# Redesigning a minibinder against a DUF1643 domain-containing protein

The target is a DUF1643 domain-containing protein.

Target sequence: MSAVISPCEKYRYLLRRGGNDPLPFVMLNPSTADANTDDPTIRRCLGFAKREGRNGIVVANLYGFRTAYPAQLKSAAAEGFDVVGENNDYYLAMLSQMYPAVVCAWGAGLDDRMRQVRIEKLKRLMTPHCNLLCFGTTREGHPRHPLYLKGDAPLVEFKP

Starting binder sequence: NPMTLEDARDHRATEQVKKYGSLGLSDAEIKAKLVAIVEQYDPDVAEESAQVILEKVKAKLAQ

Predicted starting complex, target first:
Amino acid sequence: MSAVISPCEKYRYLLRRGGNDPLPFVMLNPSTADANTDDPTIRRCLGFAKREGRNGIVVANLYGFRTAYPAQLKSAAAEGFDVVGENNDYYLAMLSQMYPAVVCAWGAGLDDRMRQVRIEKLKRLMTPHCNLLCFGTTREGHPRHPLYLKGDAPLVEFKP
Amino acid sequence: NPMTLEDARDHRATEQVKKYGSLGLSDAEIKAKLVAIVEQYDPDVAEESAQVILEKVKAKLAQ
């Protein structure tokens, strides 16, 4: 179990849980969870990874800024904070080069404009190297967040 | 295991229902709070998920 947390502790660029054959995820932003702390989203991701025959997870994010709730990410951006973090894109690119497929599961949270800017960057960083998957999409095309999915939601291609 | 996938969500929901119940909120008011939370993640399932969560937590608390 490990996490890559910035020295100022405001950003988490990577979270690892479980074994050495993980299912990789891209989420919206990190919660306050760290290497030694569980949260409901991470437990759901581990359950889905086990269903897919993997023994762990590795999690990167559209935004590196740590918050307790998605609404705080919007507030921080509105106050002028850097919500991405200087090393976040490096870890997205690294993830895409290490794994042939990555599960997108950031949900519908955040302002559409903010999210779209990050999605376009993610496409440029990751799709030359790996396939994007998801557990289905919302009516507006967002890859569903694992917290409220049924356990039988199938893993499918995601076309951002 | 599908039951394992729901365990952490159930704990958070239980604490929220207990908190709002102790503040005197009705079931309808508690459901509205849960809807607002779920909408931040997946608006398509917010009403359904909030109802299922509320019913499940109330059943657990009645034991």

The structures and the effects on binding described here are all computed, and however plausible they look, none has been measured.

## p.Asn1Gln+p.Gln40Asp

The binder's Asn1, in the N-terminal loop, had no steady contact with the target. Gln40, near the end of helix 2, did much more: it packed on target Pro70, its side chain hydrogen-bonded to the backbone of target Ala71, and its backbone paired with that of target Gly109. The double mutant was a far poorer predicted binder, so the parent sequence stayed as it was. The model no longer placed the binder reliably, which leaves no new contacts to read. A plausible reason is that Asp, shorter than Gln and negatively charged, could not replace the neutral amide beside Pro70 and Ala71.

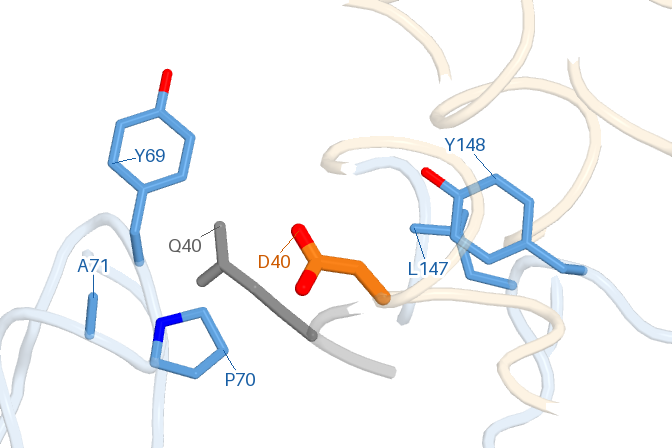
The p.Gln40Asp mutation, with the old side chain in gray, the new one in orange and target residues including Tyr69, Pro70 and Ala71 in blue, the mutant being laid onto the earlier design's pose. These views use one predicted model apiece and draw its polar contacts as dashes; the text counts only contacts that most of the models share.

## p.Asn1Gln+p.Pro2Asp+p.Val38Ile

Asn1 and Pro2 of the binder both sat in the N-terminal loop without steady target contact. Val38, on helix 2, packed on target Tyr148. Predicted binding was about the same, and the parent sequence was kept. Ile38 still packed on Tyr148, and the two loop residues still touched nothing steadily. Val and Ile are both greasy and differ little in size, which probably explains the small effect. Since p.Asn1Gln was tolerated here, p.Gln40Asp becomes the likelier culprit in the previous mutant.

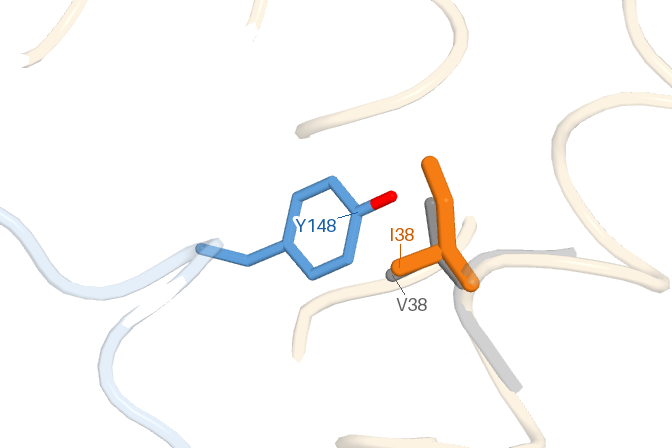
The p.Val38Ile mutation beside target Tyr148.

## p.Thr4Ser+p.Val38Ile

The binder's Thr4, just ahead of helix 1, made no steady contact with the target, and Val38 again packed on target Tyr148. The mutant was predicted to bind about as well as the parent sequence, which was retained. Ser4 remained without a steady contact and Ile38 kept its place on Tyr148, although the binder's Ala8 no longer packed on target Pro40. Both replacements are conservative, in keeping with the flat result.

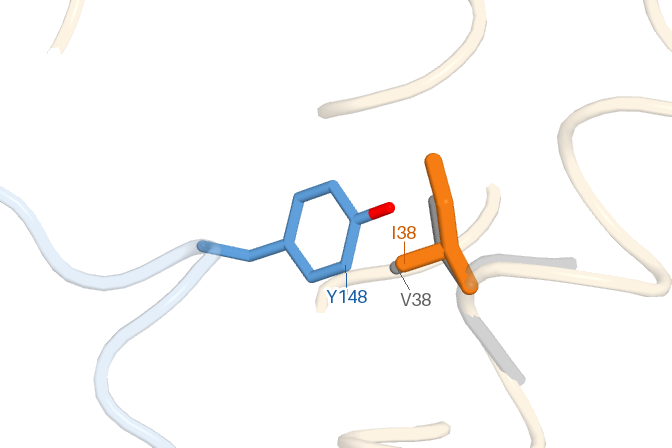
The p.Val38Ile mutation, this time from the mutant that also carries p.Thr4Ser, with target Tyr148.

## p.Ala8Val+p.Gln40Glu+p.Tyr41Leu

Ala8, on the binder's helix 1, packed on target Pro40 and Arg43. Gln40 had its contacts with target Pro70, Ala71 and Gly109. Next to it, at the end of helix 2, Tyr41 packed on target Pro70, His145, Leu147 and Tyr148, and its backbone paired with that of target Ala108. With all three replaced, predicted binding was far weaker, and the parent sequence was unchanged. No trustworthy placement of the mutant emerged. Leu is greasy but lacks the aromatic ring that Tyr41 offered four target residues, a likely part of the loss, though the three mutations cannot be separated.

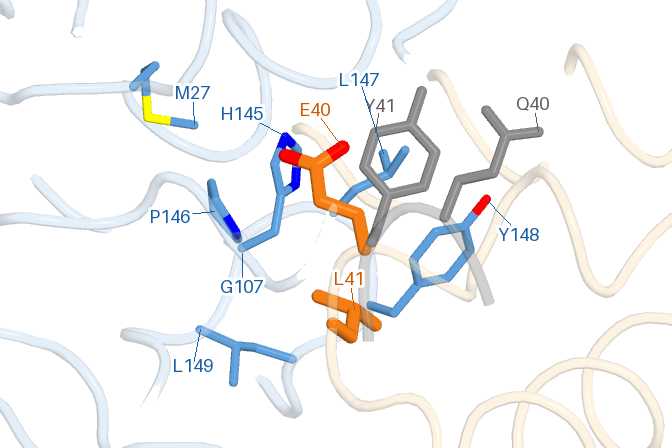
The p.Tyr41Leu and p.Gln40Glu mutations, laid onto the earlier design's pose, with target residues including His145, Leu147 and Tyr148.

## p.Leu5Ala+p.Tyr41Arg

The binder's Leu5, at the start of helix 1, packed on target Arg44 and Gly47, and its backbone hydrogen-bonded to Arg44. Tyr41 held its site among target Pro70, His145, Leu147 and Tyr148. The modelled interface deteriorated badly, and the parent sequence carried on. The binder's position became too uncertain to list contacts. Ala removes most of Leu's greasy surface, while Arg puts a charge where an aromatic ring had packed; either could have contributed.

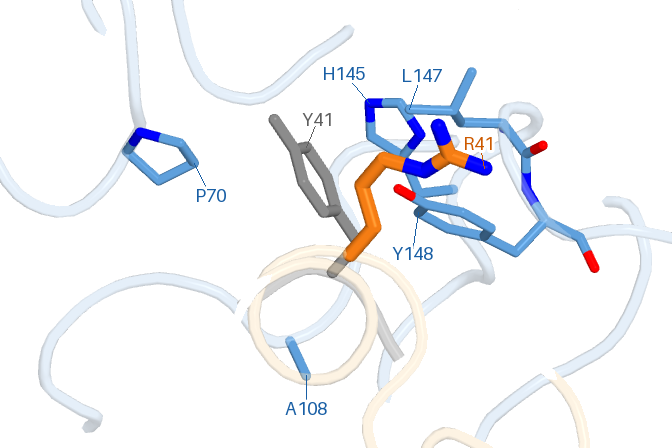
The p.Tyr41Arg mutation, laid onto the earlier design's pose, with target Pro70, Ala108, His145, Leu147 and Tyr148.

## p.Glu6Asn+p.Ala8Leu+p.Pro43Ile

On the binder's helix 1, Glu6 came only lightly into contact with target Arg44, while Ala8 packed on target Pro40 and Arg43. Pro43, at the start of helix 3, packed on target Ala108. This mutant was a much poorer predicted binder, and none of its mutations was carried forward. Again the model gave no dependable arrangement. Leu is considerably larger than Ala, so crowding near Pro40 and Arg43 is one possibility, but the cause cannot be assigned to a single position.

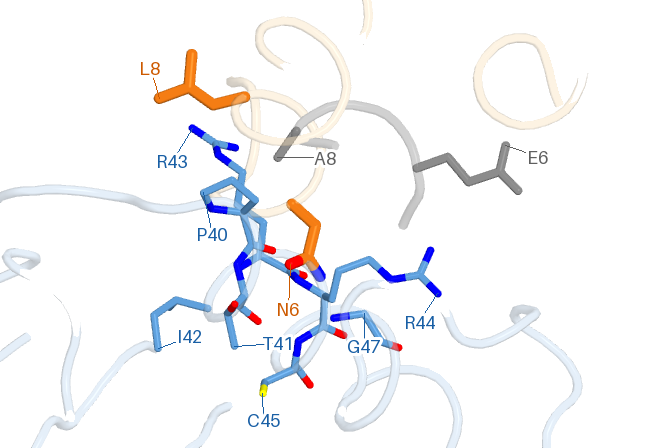
The p.Ala8Leu and p.Glu6Asn mutations, laid onto the earlier design's pose, with target residues including Pro40, Arg43 and Arg44.

## p.Arg9Lys+p.Gln40Met+p.Ile53Pro

The binder's Arg9, on helix 1, packed on target Leu147 and Tyr148 but lay close to target Arg44, which carries the same charge. Gln40 still had its contacts with target Pro70, Ala71 and Gly109, and Ile53, on helix 3, packed on target Tyr148. The modelled interface improved greatly, and all three mutations entered the parent sequence.

The binder settled in a shifted position. Met40 gave up the hydrogen bond to Ala71 but packed on target Tyr69 and Pro70, and kept its backbone pairing with Gly109. Lys9 only brushed Tyr148, and Pro53 had no steady contact. At the N-terminus, Asn1 gained a backbone hydrogen bond to target Arg43, and Met3 paired with Arg43 through its backbone while packing on Pro40. Leu5 lost its packing on Arg44 and Gly47, and Ala8 its packing on Pro40. A greasy, flexible Met probably suits the surface of Tyr69 and Pro70, but the gain belongs to the three mutations together.

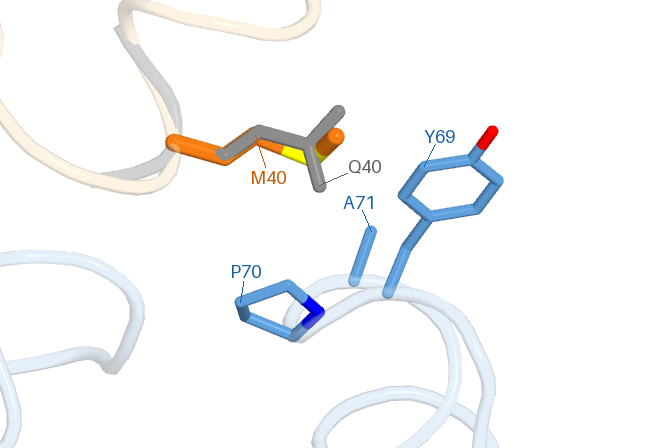
The p.Gln40Met mutation with target Tyr69, Pro70 and Ala71.

## p.Asn1Gln+p.Val38Ile

In the new parent sequence, the binder's Asn1 used its backbone to hydrogen-bond to target Arg43, and Val38 still packed on target Tyr148. The double mutant was a better predicted binder, so both mutations were carried forward. Yet Gln1 kept the same backbone bond and Ile38 the same packing, while the binder's Asp44 lost a salt bridge with target Arg139. These contacts do not account for the gain.

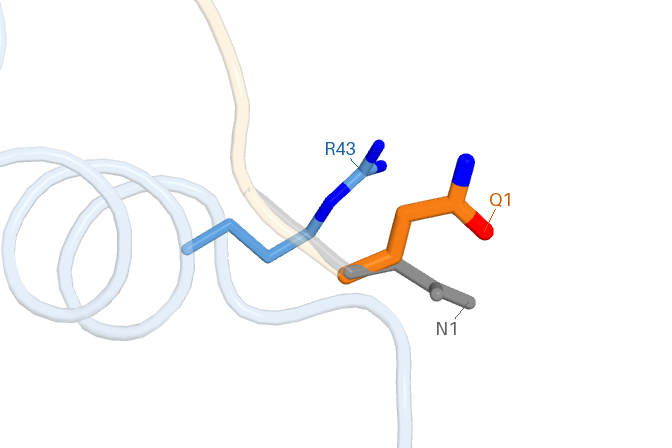
The p.Asn1Gln mutation with target Arg43.

## p.Met3Trp+p.Asp44Glu

Met3, in the binder's N-terminal loop, packed on target Pro40, Arg43 and Arg44 and made backbone hydrogen bonds to both arginines. Asp44, on helix 3, packed on target Thr138 and Arg139, used its side chain to hydrogen-bond to the backbone of Arg139, and formed a salt bridge with target Arg144. Predicted binding hardly moved, and the parent sequence was retained. Trp3 and Glu44 reproduced all of these contacts, and Ala8 additionally packed on target Tyr148. Glu keeps Asp's negative charge, and Trp is another large nonpolar side chain, which fits the neutral result.

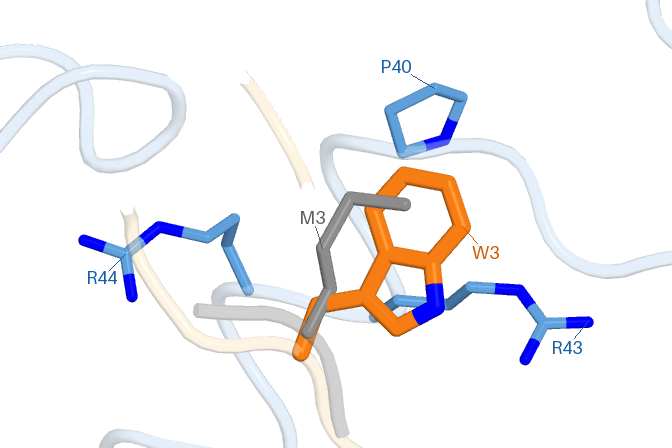
The p.Met3Trp mutation with target Pro40, Arg43 and Arg44.

## p.Asp42Gln+p.Pro43Phe

The binder's Asp42, in the loop between helices 2 and 3, formed a salt bridge with target Arg144. Its neighbor Pro43 packed on target Ala108. Predicted binding was far weaker with both replaced, and neither mutation was kept. The model could not settle on a placement. Gln has no charge with which to hold Arg144, a likely contributor, although the much bulkier Phe43 may have done as much harm.

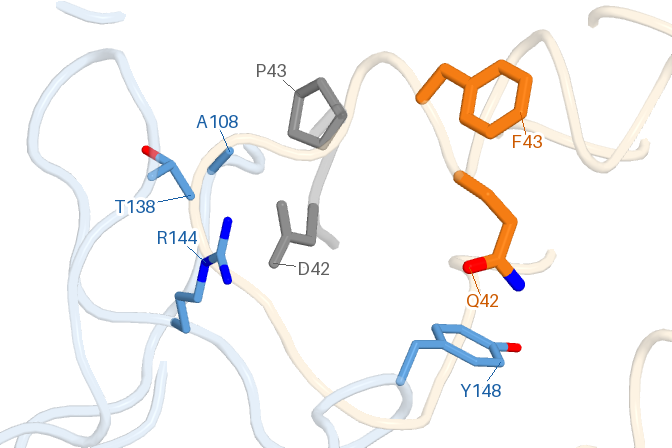
The p.Pro43Phe and p.Asp42Gln mutations, laid onto the earlier design's pose, with target Ala108, Thr138, Arg144 and Tyr148.

## p.Met3Ile+p.Met40Phe+p.Asp44Tyr

These mutations touched three contact sites on the binder: Met3 against target Pro40, Arg43 and Arg44; Met40 against target Pro70, with its backbone paired to Gly109; and Asp44 with its links to target Thr138, Arg139 and Arg144. The triple mutant was a far poorer predicted binder, leaving the parent sequence in place. No reliable set of contacts replaced the old ones. Tyr44 lacks the negative charge that Asp44 set against Arg144, a reasonable partial explanation, but the other two changes may matter too.

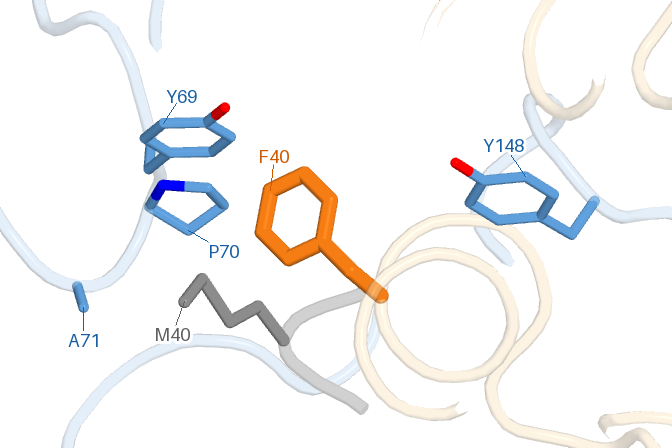
The p.Met40Phe mutation, laid onto the earlier design's pose, with target Tyr69, Pro70, Ala71 and Tyr148.

## p.Ile37Val+p.Tyr41Trp

Ile37, on the binder's helix 2, packed on target Tyr69. Tyr41 packed on target Pro70, His145, Leu147 and Tyr148, with its backbone paired to Ala108. The modelled interface became much worse, and the parent sequence was kept.

This time the contacts could be read. Val37 made only a slight contact with Tyr69. Trp41 kept Pro70, His145, Leu147 and the backbone pairing, and gained packing on Tyr69 and a hydrogen bond to His145, but lost Tyr148. The larger Trp may fit this site less well than Tyr, although the contacts alone do not explain so large a drop.

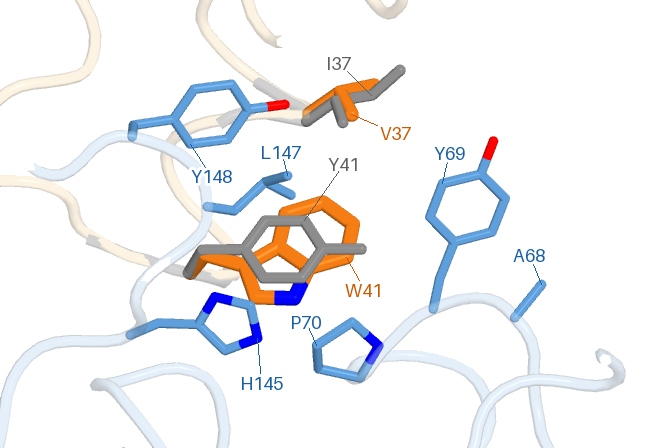
The p.Tyr41Trp and p.Ile37Val mutations with target residues including Tyr69, His145, Leu147 and Tyr148.

## p.Tyr41Phe+p.Glu48Phe

The binder's Tyr41 had the same contacts as before, and Glu48, on helix 3, came just within reach of target Lys150. The mutant was predicted to bind far more weakly, so the parent sequence did not change. Its placement was too uncertain to interpret. Phe41 keeps the ring but loses the polar hydroxyl, and Phe48 trades a negative charge near a lysine for a greasy ring; the result does not say which mattered.

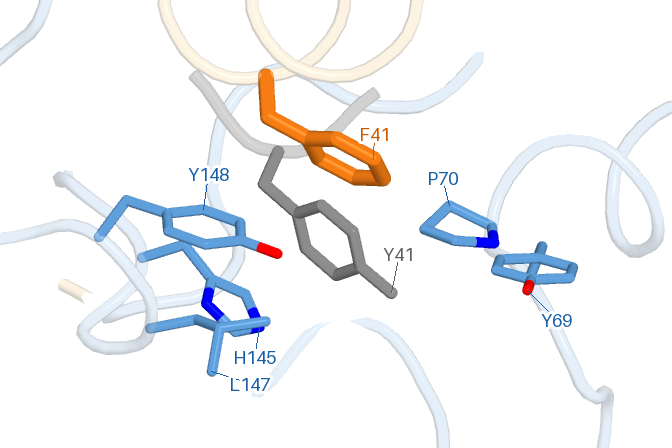
The p.Tyr41Phe mutation, laid onto the earlier design's pose, with target Tyr69, Pro70, His145, Leu147 and Tyr148.

## p.Thr4Gln+p.Pro43Val

Thr4, in the binder's N-terminal loop, grazed target Arg44, and Pro43 packed on target Ala108. Predicted binding fell sharply, and both mutations were dropped. The model offered no clear pose. Val is greasy, as Pro is, but lacks its rigid ring, which may matter where the loop turns into helix 3; the larger Gln4 remains a possible cause as well.

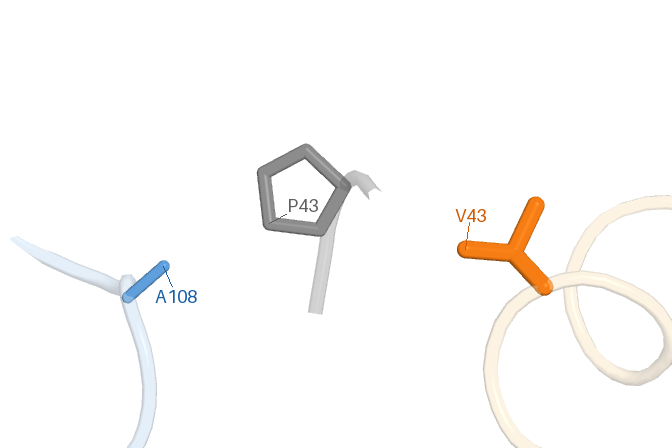
The p.Pro43Val mutation, laid onto the earlier design's pose, with target Ala108.

## p.Gln16Phe+p.Pro53Ile

The binder's Gln16, on helix 1, lightly touched target Tyr69, while Pro53, on helix 3, had no steady contact. The mutant was a better predicted binder, and both mutations joined the parent sequence. Ile53 made a light contact with target Tyr148, and Ala8 now packed on target Arg44. Phe16, however, had no steady target contact, Pro2 lost its packing on Gly47, and Ser49 lost its packing on Tyr148. This mixed exchange leaves the improvement largely unexplained.

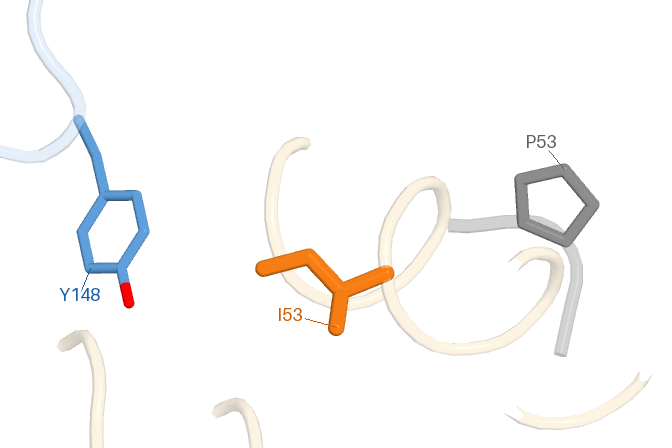
The p.Pro53Ile mutation with target Tyr148, the old binder being laid onto the new pose.

## p.Lys9Thr+p.His11Phe

On the binder's helix 1, Lys9 slightly touched target Tyr148 and His11 packed on target Pro40. Predicted binding was essentially level with the parent sequence, which therefore stood. Thr9 kept the faint contact and Phe11 still packed on Pro40, while Leu5 lost its packing on target Leu149. Phe and His both present a flat aromatic ring, which may be enough for Pro40.

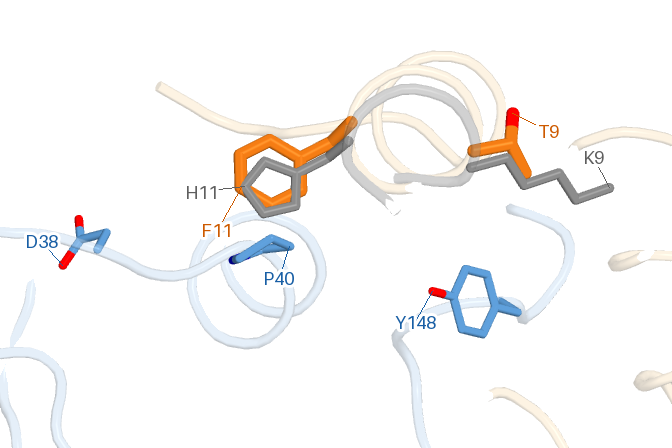
The p.His11Phe and p.Lys9Thr mutations with target Asp38, Pro40 and Tyr148.

## The overall best design

The best design was the parent sequence as it stood after p.Gln16Phe+p.Pro53Ile. It differs from the start by p.Asn1Gln, p.Arg9Lys, p.Gln16Phe, p.Val38Ile and p.Gln40Met; position 53 returned to its original Ile. It is predicted to bind far better than the starting design.

Final binder sequence: QPMTLEDAKDHRATEFVKKYGSLGLSDAEIKAKLVAIIEMYDPDVAEESAQVILEKVKAKLAQ

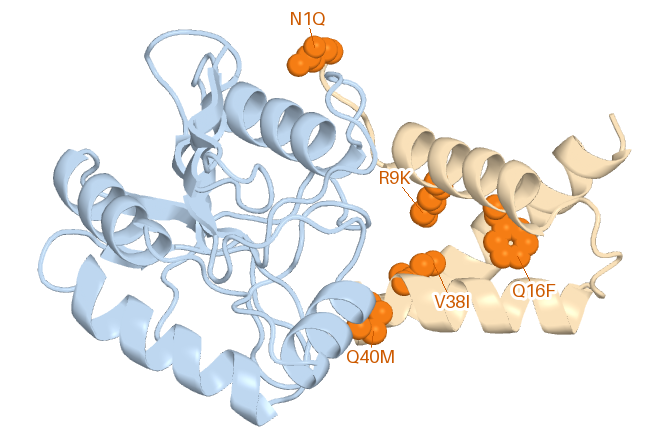
The whole complex, with the target in pale blue, the binder in pale orange and the side chains that differ from the start as orange spheres.

## What this target wants from a binder

The predictions favor a binder built around the end of helix 2 and the start of helix 3. Position 41 favors Tyr, set against target His145, Leu147 and Tyr148: Leu, Arg, Trp and Phe all appeared in much weaker mutants, though never alone. Position 40 favors a neutral, flexible side chain beside target Pro70. Met came with a large gain, while Asp, Glu and Phe came with large losses, all in combinations.

An acidic residue is favored at 44, facing target Arg139 and Arg144, where Glu served as well as Asp. Asp42 also pairs with Arg144, and its one replacement, by Gln, came in a failed pair. Pro43, against target Ala108, is best left alone, since Ile, Phe and Val all accompanied large losses.

At the N-terminus, a large nonpolar side chain at position 3 suits target Pro40, Arg43 and Arg44; Met and Trp were equivalent, while Ile was tried only in a failed trio. Small Ala8 and greasy Leu5 look worth keeping, on thinner evidence. Position 38 accepts Val or Ile against Tyr148, and position 11 accepts His or Phe against Pro40. Position 53 gives no clear lesson, because both Ile to Pro and the reverse accompanied gains.

The choices to avoid, as far as these predictions go, are a charge at 40 or 41, loss of the acidic group at 44, and any casual replacement of Tyr41 or Pro43.